The target is an AraC family transcriptional regulator from Bizionia, possibly a single domain of the full protein. The site is a surface of strands and adjoining loops that mixes hydrophobic, polar and charged side chains, and the binder is an antibody Fv.

Target sequence: MNMLHNIAQGLEHSEQIVLKNLFNSESSNLTAVSLKREVILPKRIASTKTKILVVKGEIDFNMEGQSFRLAMFDTYNVPLEQAYCIQAYNDAVFLVLAEH

Starting design: VH: EVQLVESGGGLVQPGGSLRLSCAASGFTHDNYITHWVRQAPGKGLEWVASIFSFPGKTSYADSVKGRFTISADTSKNTAYLQMNSLRAEDTAVYYCARVPIYSRESYSYNYLAYWGQGTLVTVSS VL: DIQMTQSPSSLSASVGDRVTITCRASQSIDSYLAWYQQKPGSAPSLLIYSASSLQSGVPSRFSGSRSGTDFTLTISSLQPEDFATYYCQQYYNSRSLTFGQGTKVEIK

Modelled complex:
């Protein structure tokens, strides 16, 4: 069963964030995040190596004083120890890979 | 509980400037969006500007772009609207409204759940 | 910009009447629509969000519905405190919020 496909279909029914852990080990985890248009993943800080991959739609990656658009299939290495938040520009799904 | 108190309104001549403040209290989160909405006497509601407290992203209505500047001081839990080059058509009651952004859950944030009581700006010779 | 056309601009009604106010969006806005009530001398207050979700503390006689780009606010049995002006607002575009022009509900 493709959990990523299932989380994307959940976008049709919610203005909330859906988070689904796809993989977790001692060294890393992979989380799928779905956001309806305009919904915000709240402010957070990456304390370990973290990469984002957009798999559906578009998101705005926001940091202090700057913001940029990530489109489907873009990847981004999240700067360590800097606050960020993510807002969906349209209905979006992205993956967060975090290492320990 | 969220409470919003506007201040800084008054009488000003055309071409003049005013700075409005929106002081907030009762927040449990450090990220929120503040909106300014105005209402001319006897008229409807008009959105003016918004600021996203983090990262500081702003948006403006075309009618005020270039003349008004929205800003926020998160340490004082206060947003500001700097209004320059004021015109008679800027005469209105100015409301601030706010939507807190919750950790762990996100809401659509541009419906205006919390409103201040408004401050009157009159632009007249 | 997304235009919100509200009708009627005013209406007269009696206590107990069923009142219906409509709002049409100039393009699809999904369910990203809110309804506000404003009484004279007061700030607006939120009634409905997401087209049909009732804000906490709002009486159940208020309801909202959507059909395509047409949105409806209904007051099932008008009460004396419901004489006010009602506004719809789209929040589909977070960088350019727009309101309908308002509907004033007056005592007959």
């Amino acid at each position: 069963m493709n959990m990523l496909h299932n989380i994307a279909q959940g976008l049709e029914h919610s203005e909330q964030i859906v988070l689904k852990n796809l993989f977790n080990s001692e060294s890393s985890n992979l989380t799928a995040v779905s956001l309806k248009r305009e919904v915000i993943l709240p402010k957070r800080i990456a304390s370990t190596k973290t990469k984002i991959l957009v798999v559906k739609g578009e998101i705005d990656f926001n940091m202090e004083g700057q913001s940029f658009r990530l489109a489907m299939f873009d990847t981004y290495n999240v700067p360590l120890e800097q606050a960020y938040c993510i807002q969906a520009y349209n209905d979006a799904v992205f993956l967060v890979l975090a290492e320990h | 509980e969220v409470q919003l108190v506007e201040s800084g309104g008054g009488l000003v001549q055309p071409g003049g400037s005013l700075r409005l403040s929106c002081a907030a209290s009762g927040f449990t989160h450090d990220n929120y969006i503040t909106h300014w909405v105005r209402q001319a006497p006897g008229k409807g509601l008009e959105w003016v500007a918004s600021i996203f407290s983090f990262p500081g992203k702003t948006s403006y209505a075309d009618s005020v772009k270039g003349r008004f500047t929205i800003s926020a001081d998160t340490s004082k839990n206060t947003a500001y609207l700097q209004m320059n080059s004021l015109r008679a058509e800027d005469t209105a009651v100015y409301y601030c409204a706010r939507v807190p952004i919750y950790s762990r859950e996100s809401y659509s944030y541009n419906y205006l759940a919390y409103w201040g009581q408004g401050t009157l700006v009159t632009v007249s010779s | 910009d997304i235009q919100m056309t509200q009708s009627p601009s005013s209406l007269s009604a009696s206590v107990g009447d069923r009142v219906t106010i409509t709002c049409r969006a100039s393009q699809s806005i999904d369910s990203y629509l809110a309804w506000y009530q404003q009484k004279p001398g007061s700030a607006p207050s939120l009634l409905i969000y997401s087209a049909s979700s009732l804000q906490s503390g709002v009486p159940s006689r208020f309801s909202g519905s959507r059909s395509g780009t047409d949105f409806t606010l209904t007051i099932s049995s008008l009460q004396p405190e419901d004489f006010a002006t009602y506004y719809c607002q789209q929040y589909y575009n977070s960088r350019s919020l727009t309101f309908g022009q308002g509907t004033k509900v007056e005592i007959k």

Numbering runs sequentially along each chain rather than following an antibody scheme, and residues without a heavy-chain or light-chain label belong to the target. All structures and changes in binding are computational predictions, unconfirmed by measurement.

At the start, CDR-H2 sets heavy-chain F54 among several target side chains and pairs heavy-chain K57 with D60. Heavy-chain F52 and I101 lie against I40, while the light chain meets K36, R37 and E38. Each candidate is made from, and compared with, the best design so far, called the working design.

The first candidate, light-chain Y91D, replaces a CDR-L3 tyrosine that has no consistent contact with the target. It underperforms in silico and is dropped. The complex cannot be modelled reliably, so contacts offer no explanation, though the ring may help support the antibody's own loops.

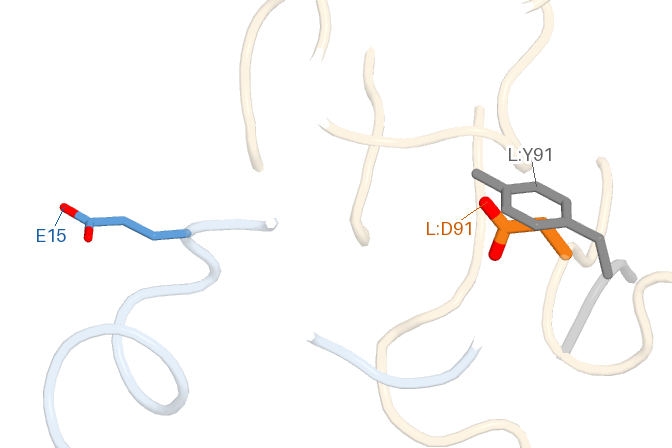
Light-chain Y91D is shown with E15, with the old side chain in gray, the new one in orange and target residues in blue. Only one of the repeated predictions is pictured each time, with dashes for its possible hydrogen bonds; the text goes by what most predictions agree on, which may be fewer bonds.

Heavy-chain Y109L changes a CDR-H3 tyrosine that also lacks a regular partner on the target. The modelled interface improves, and this becomes the working design. The leucine rests against Q16 and V39, suggesting that a shorter, branched hydrophobic side chain fits a surface the ring could not use.

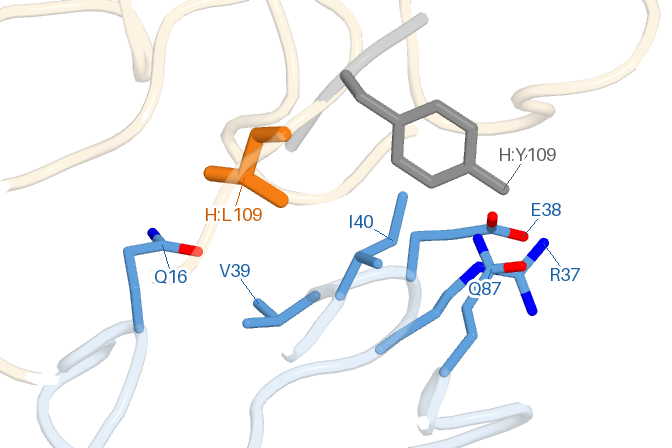
Heavy-chain Y109L is shown with Q16, E38, V39 and neighboring target residues.

Heavy-chain F54Y adds a hydroxyl to the CDR-H2 ring nestled among K43, M63, E64, A83, Y84 and C85. The mutation is computed to be strongly unfavorable, so phenylalanine stays. No dependable binding arrangement emerges. In such close surroundings, the hydroxyl may lack either room or a hydrogen-bond partner to compensate for leaving water.

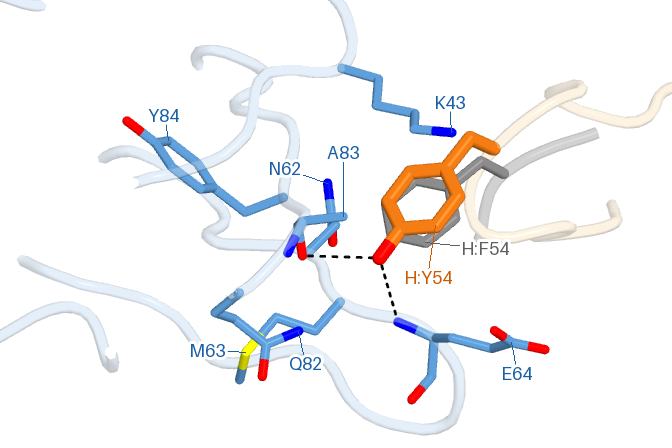
Heavy-chain F54Y appears among K43, M63, E64, A83 and Y84.

In CDR-H3, heavy-chain Y107D puts aspartate where tyrosine lies across Q16, I17 and V39. This candidate underperforms by a wide margin in silico and is discarded. Its placement on the target is uncertain, but a carboxylate is plausibly costly beside the nonpolar I17 and V39.

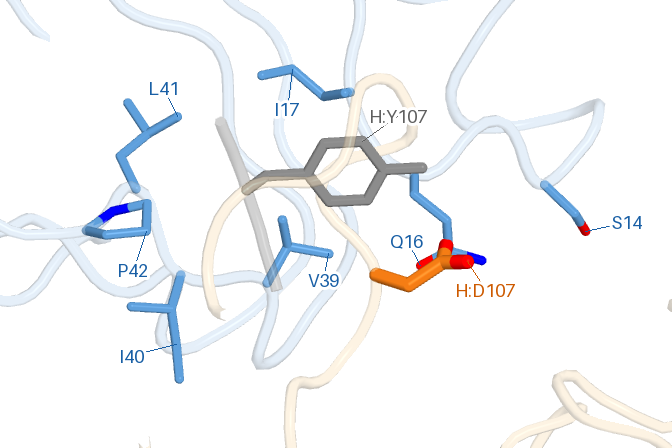
Heavy-chain Y107D is laid onto the earlier design's pose, beside Q16, I17 and V39.

Light-chain Y32A trims a CDR-L1 tyrosine that leans on R37 and hydrogen-bonds to its backbone. The modelled interface deteriorates sharply, and tyrosine is retained. The prediction does not settle on a bound structure. Alanine has neither a broad ring nor a hydroxyl, so it probably gives up both interactions at once.

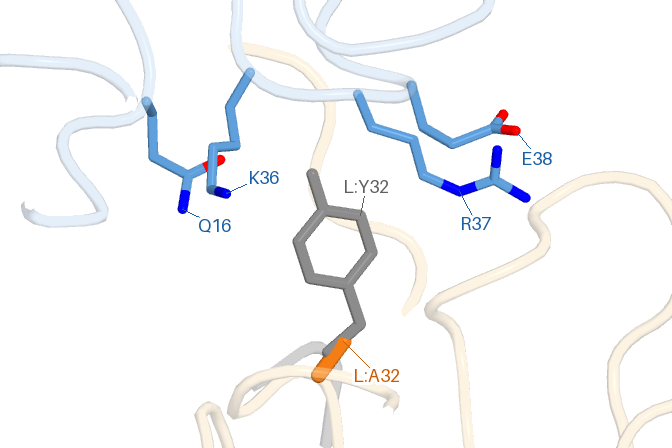
Light-chain Y32A is drawn with Q16, K36, R37 and E38.

Heavy-chain D30Q exchanges the CDR-H1 aspartate that forms a salt bridge with K43 for a longer, neutral amide. The computed effect is very unfavorable, and the working design stands. No new contacts can be assigned reliably. The likely lesson is that K43 is better met by a negative charge than by polarity alone, although the added length could also matter.

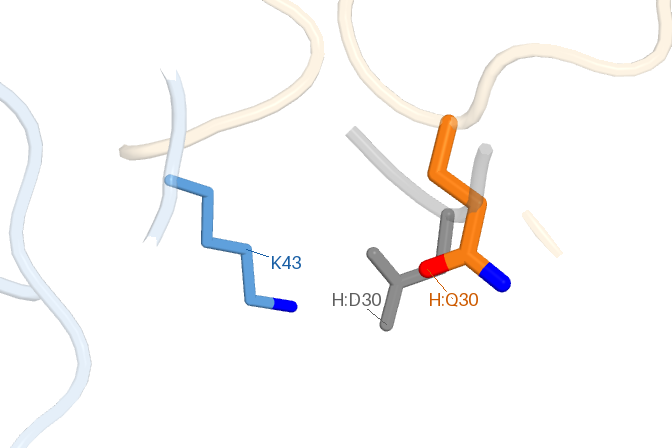
Heavy-chain D30Q is shown with K43.

Light-chain D30A removes the CDR-L1 carboxylate that pairs with K36. It underperforms in silico and is not kept. The alanine makes no lasting contact with the target, consistent with the loss of a useful charge attraction and nothing to replace it.

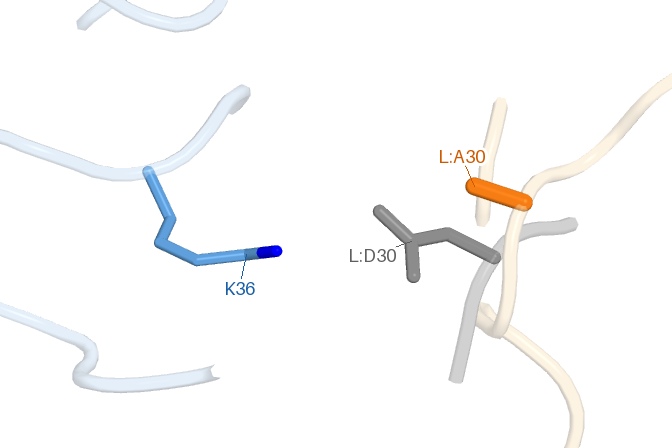
Light-chain D30A is shown with K36.

Heavy-chain P55A replaces a CDR-H2 proline that sits against N62. The mutation is computed to be favorable and joins the working design. Alanine keeps that contact, while heavy-chain F54 trades its contact with K43 for one with N62 and gains a backbone-to-backbone hydrogen bond with G65. Releasing proline's constraint may let the loop align with the target backbone, apparently outweighing a new approach between two positive residues, light-chain R95 and the target's R69.

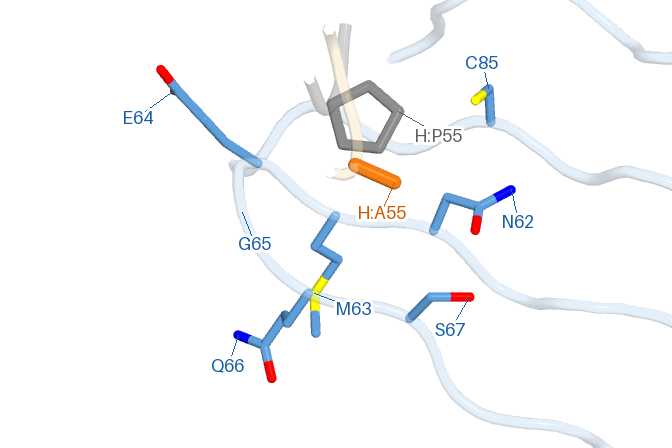
Heavy-chain P55A appears with the stretch from N62 to S67 and with C85.

Heavy-chain F52I puts a branched aliphatic side chain in place of a CDR-H2 ring that now contacts C85. This candidate greatly outperforms the working design in silico and succeeds it. Isoleucine touches both N62 and C85, and heavy-chain F54 gives up N62 and regains K43. New hydrogen bonds link heavy-chain Y32 to the K43 backbone and the heavy-chain R104 backbone to R44. The smaller residue seems to let all three heavy-chain loops seat more closely.

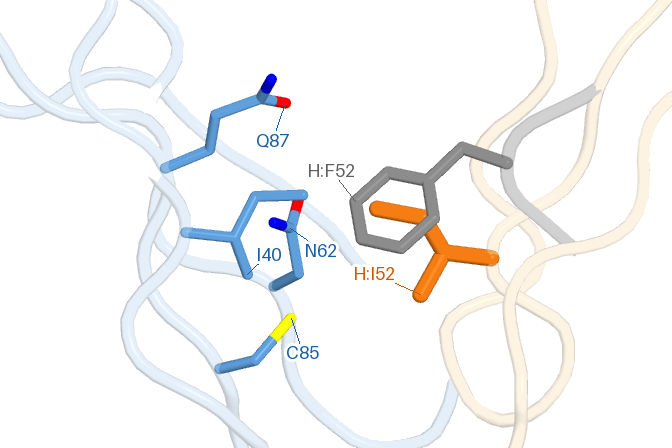
Heavy-chain F52I is drawn with I40, N62, C85 and Q87.

Heavy-chain A55G removes the methyl group from an alanine that touches N62 and, by now, shares a backbone hydrogen bond with Q66. The modelled interface deteriorates severely, so alanine remains. Glycine only grazes the stretch from M63 to S67, and heavy-chain K57 loses its contact with S67. Taken with the proline result, this suggests that the position needs a small side chain and a backbone neither locked nor too flexible.

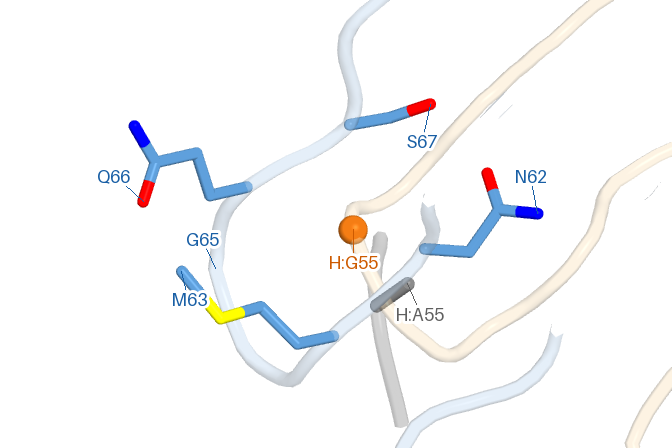
Heavy-chain A55G is shown with N62, M63, G65, Q66 and S67.

Heavy-chain S106W installs a bulky indole where a CDR-H3 serine only brushes P42. The computed result is essentially unchanged, and the mutation is not adopted. Tryptophan reaches L19, but heavy-chain R104 loses both its backbone hydrogen bond to R44 and its potentially repulsive closeness to that residue. The gains and losses may cancel.

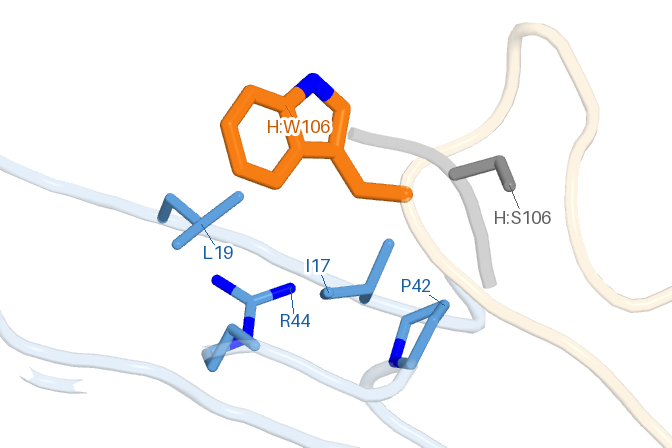
Heavy-chain S106W appears with I17, L19, P42 and R44.

Light-chain S94R alters a CDR-L3 serine that hydrogen-bonds to E38 and Q87 through its side chain and to E38 through its backbone. It is computed to be highly unfavorable and is rejected. Arginine forms salt bridges with E38 and D60 and still bonds to Q87, so its new contacts do not explain the result. However, the backbone bond to E38 disappears, as do the bond from heavy-chain A55 to Q66 and the contact of light-chain R95 with Y89. Accommodating the long side chain may disturb the wider fit.

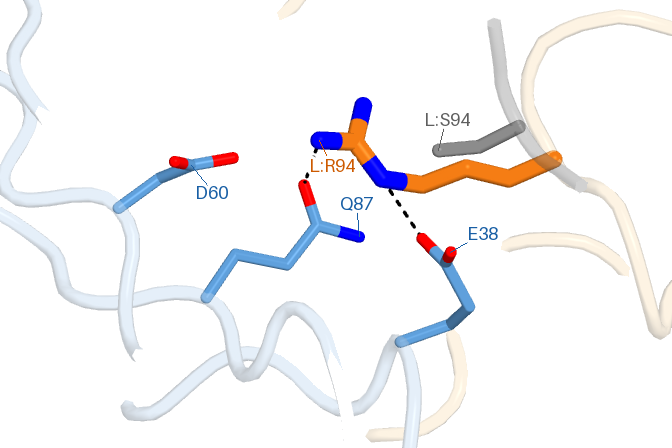
Light-chain S94R is drawn with E38, D60 and Q87.

Heavy-chain F54L substitutes leucine for the ring that contacts K43, M63, E64, A83, Y84 and C85. The candidate underperforms in silico and is set aside. Leucine keeps the backbone bond to G65 and much of the packing but no longer reaches K43 or E64. Heavy-chain Y32 picks up C85, while heavy-chain A55 loses its bond to Q66. Together with the tyrosine result, this points to a pocket suited to a full, unsubstituted aromatic ring.

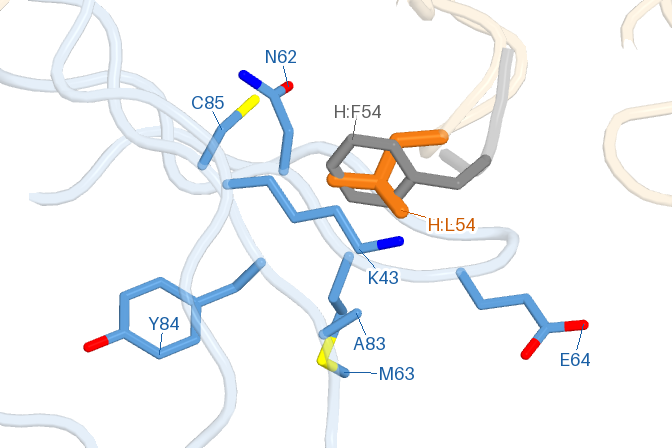
Heavy-chain F54L sits among K43, M63, E64, A83, Y84 and C85.

Heavy-chain Y32R replaces the CDR-H1 tyrosine that lies along K43 and hydrogen-bonds to its backbone. A large deterioration of the modelled interface follows, and tyrosine stays. Arginine finds no stable partner, and the hydrogen bonds from heavy-chain A55 to Q66 and heavy-chain R104 to R44 are lost. A positive charge is probably a poor substitute for the ring near K43 and R44.

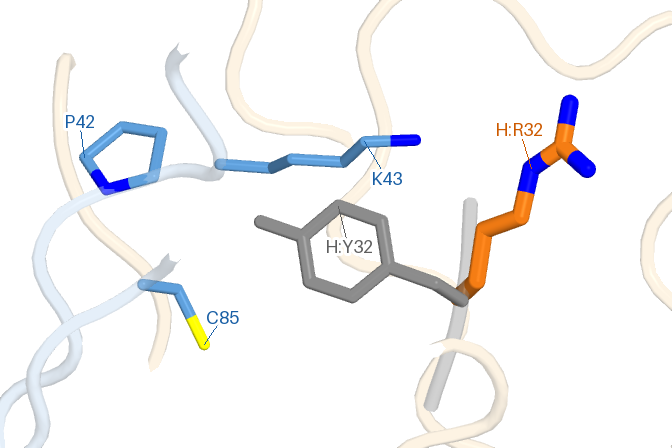
Heavy-chain Y32R is shown with P42, K43 and C85.

Light-chain N93R changes a CDR-L3 asparagine in glancing contact with R37 and E38. It is computed to be unfavorable and goes no further. The new arginine lies close to R37, and light-chain R95 loses its salt bridge with E38, which suggests too much positive charge in one place.

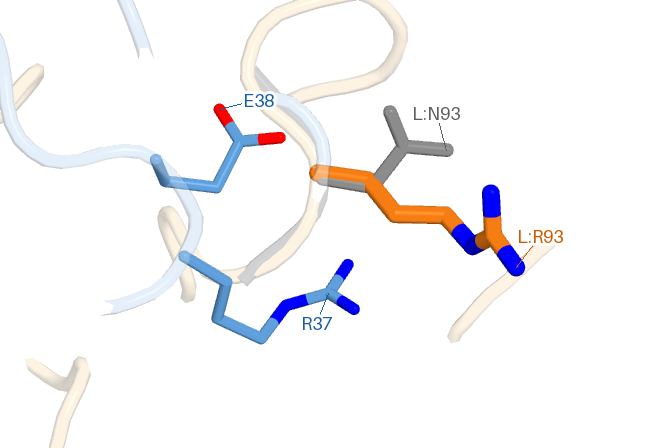
Light-chain N93R appears with R37 and E38.

Heavy-chain Y107P puts proline in place of the tyrosine covering Q16, I17 and V39. The candidate performs about level with the working design in silico and is not carried forward. Proline retains only I17, while heavy-chain S108 loses its packing against I40 and light-chain Y32 its bond to Q16. Heavy-chain R104 no longer has its charge near R44, which may compensate. Since proline is tolerated where aspartate is not, nonpolar character seems to matter more here than aromaticity.

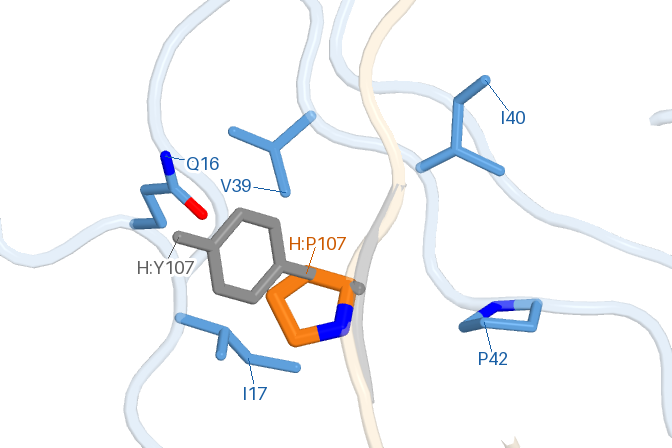
Heavy-chain Y107P is drawn with Q16, I17, V39, I40 and P42.

Heavy-chain S108M lengthens a CDR-H3 residue that touches I40 and pairs with it backbone to backbone. The modelled interface is no better or worse overall, so serine is kept. Methionine preserves both interactions, and it and heavy-chain I101 now reach P42. The bonds from heavy-chain A55 to Q66 and light-chain Y32 to Q16 disappear, perhaps offsetting the extra packing.

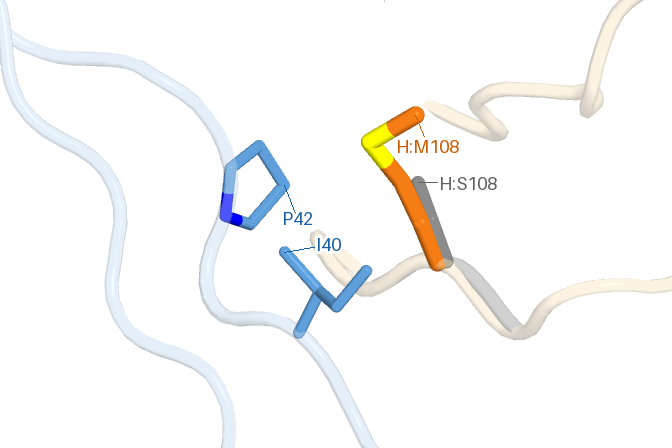
Heavy-chain S108M is shown with I40 and P42.

Heavy-chain R104K exchanges a CDR-H3 arginine whose backbone hydrogen-bonds to R44 and whose charge lies near that same positive residue. The mutation is computed to be roughly neutral, leaving the working design as it is. Lysine keeps the bond and avoids the close approach of charges, but heavy-chain S108 loses its packing against I40, possibly an even trade.

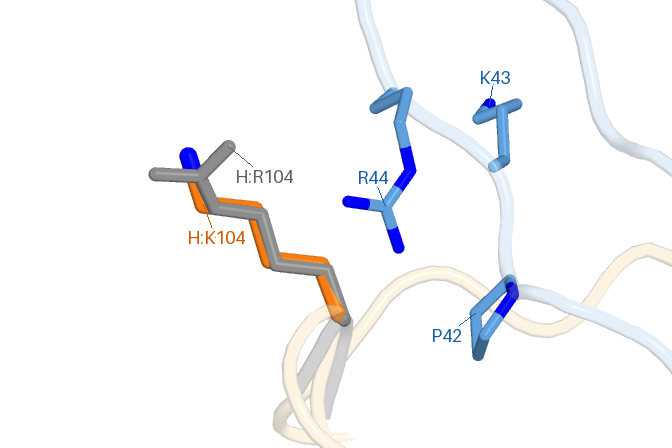
Heavy-chain R104K appears with P42, K43 and R44.

The best design overall carries heavy-chain F52I/P55A/Y109L with an unchanged light chain. It far outperforms the starting design in silico, and its interface is predicted with confidence.

Final design: VH: EVQLVESGGGLVQPGGSLRLSCAASGFTHDNYITHWVRQAPGKGLEWVASIISFAGKTSYADSVKGRFTISADTSKNTAYLQMNSLRAEDTAVYYCARVPIYSRESYSLNYLAYWGQGTLVTVSS VL: DIQMTQSPSSLSASVGDRVTITCRASQSIDSYLAWYQQKPGSAPSLLIYSASSLQSGVPSRFSGSRSGTDFTLTISSLQPEDFATYYCQQYYNSRSLTFGQGTKVEIK

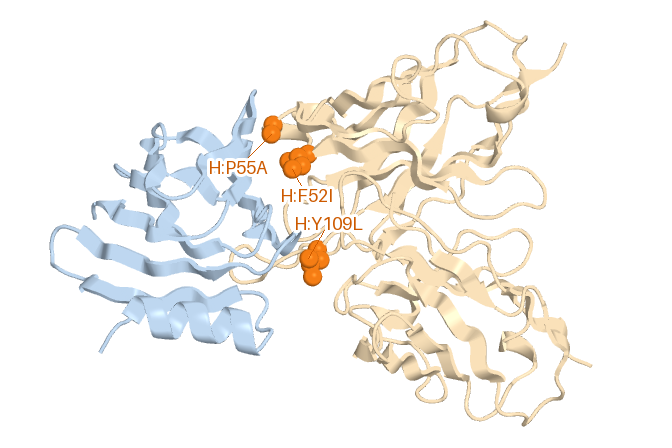
The whole final complex is shown with the target in pale blue, the binder in pale orange and the side chains of heavy-chain F52I/P55A/Y109L as orange spheres.

The predictions favor a closely fitted CDR-H2 against N62 to Q66 and A83 to C85. That means isoleucine at heavy-chain 52, phenylalanine at heavy-chain 54 and alanine at heavy-chain 55, with backbone hydrogen bonds to G65 and Q66. In CDR-H3, they favor leucine at heavy-chain 109 against V39 and an uncharged residue with nonpolar surface at heavy-chain 107 against I17. Heavy-chain 104 and 108 bond through their backbones and tolerate the replacements tried.

Around the target's basic residues, the models prefer tyrosines and acids: heavy-chain Y32 and D30 at K43, and light-chain Y32 at R37. Light-chain D30 is also preferred to alanine, although its salt bridge with K36 is not among the final model's contacts. The small, polar light-chain S94 suits E38 and Q87.

The changes to avoid, according to these predictions, are arginine at heavy-chain 32 or light-chain 93 or 94, aspartate at heavy-chain 107 or light-chain 91, glycine at heavy-chain 55, and tyrosine or leucine at heavy-chain 54. Extra bulk at heavy-chain 106 or 108 brings no computed gain, so a new contact should always be weighed against what the rest of the interface gives up.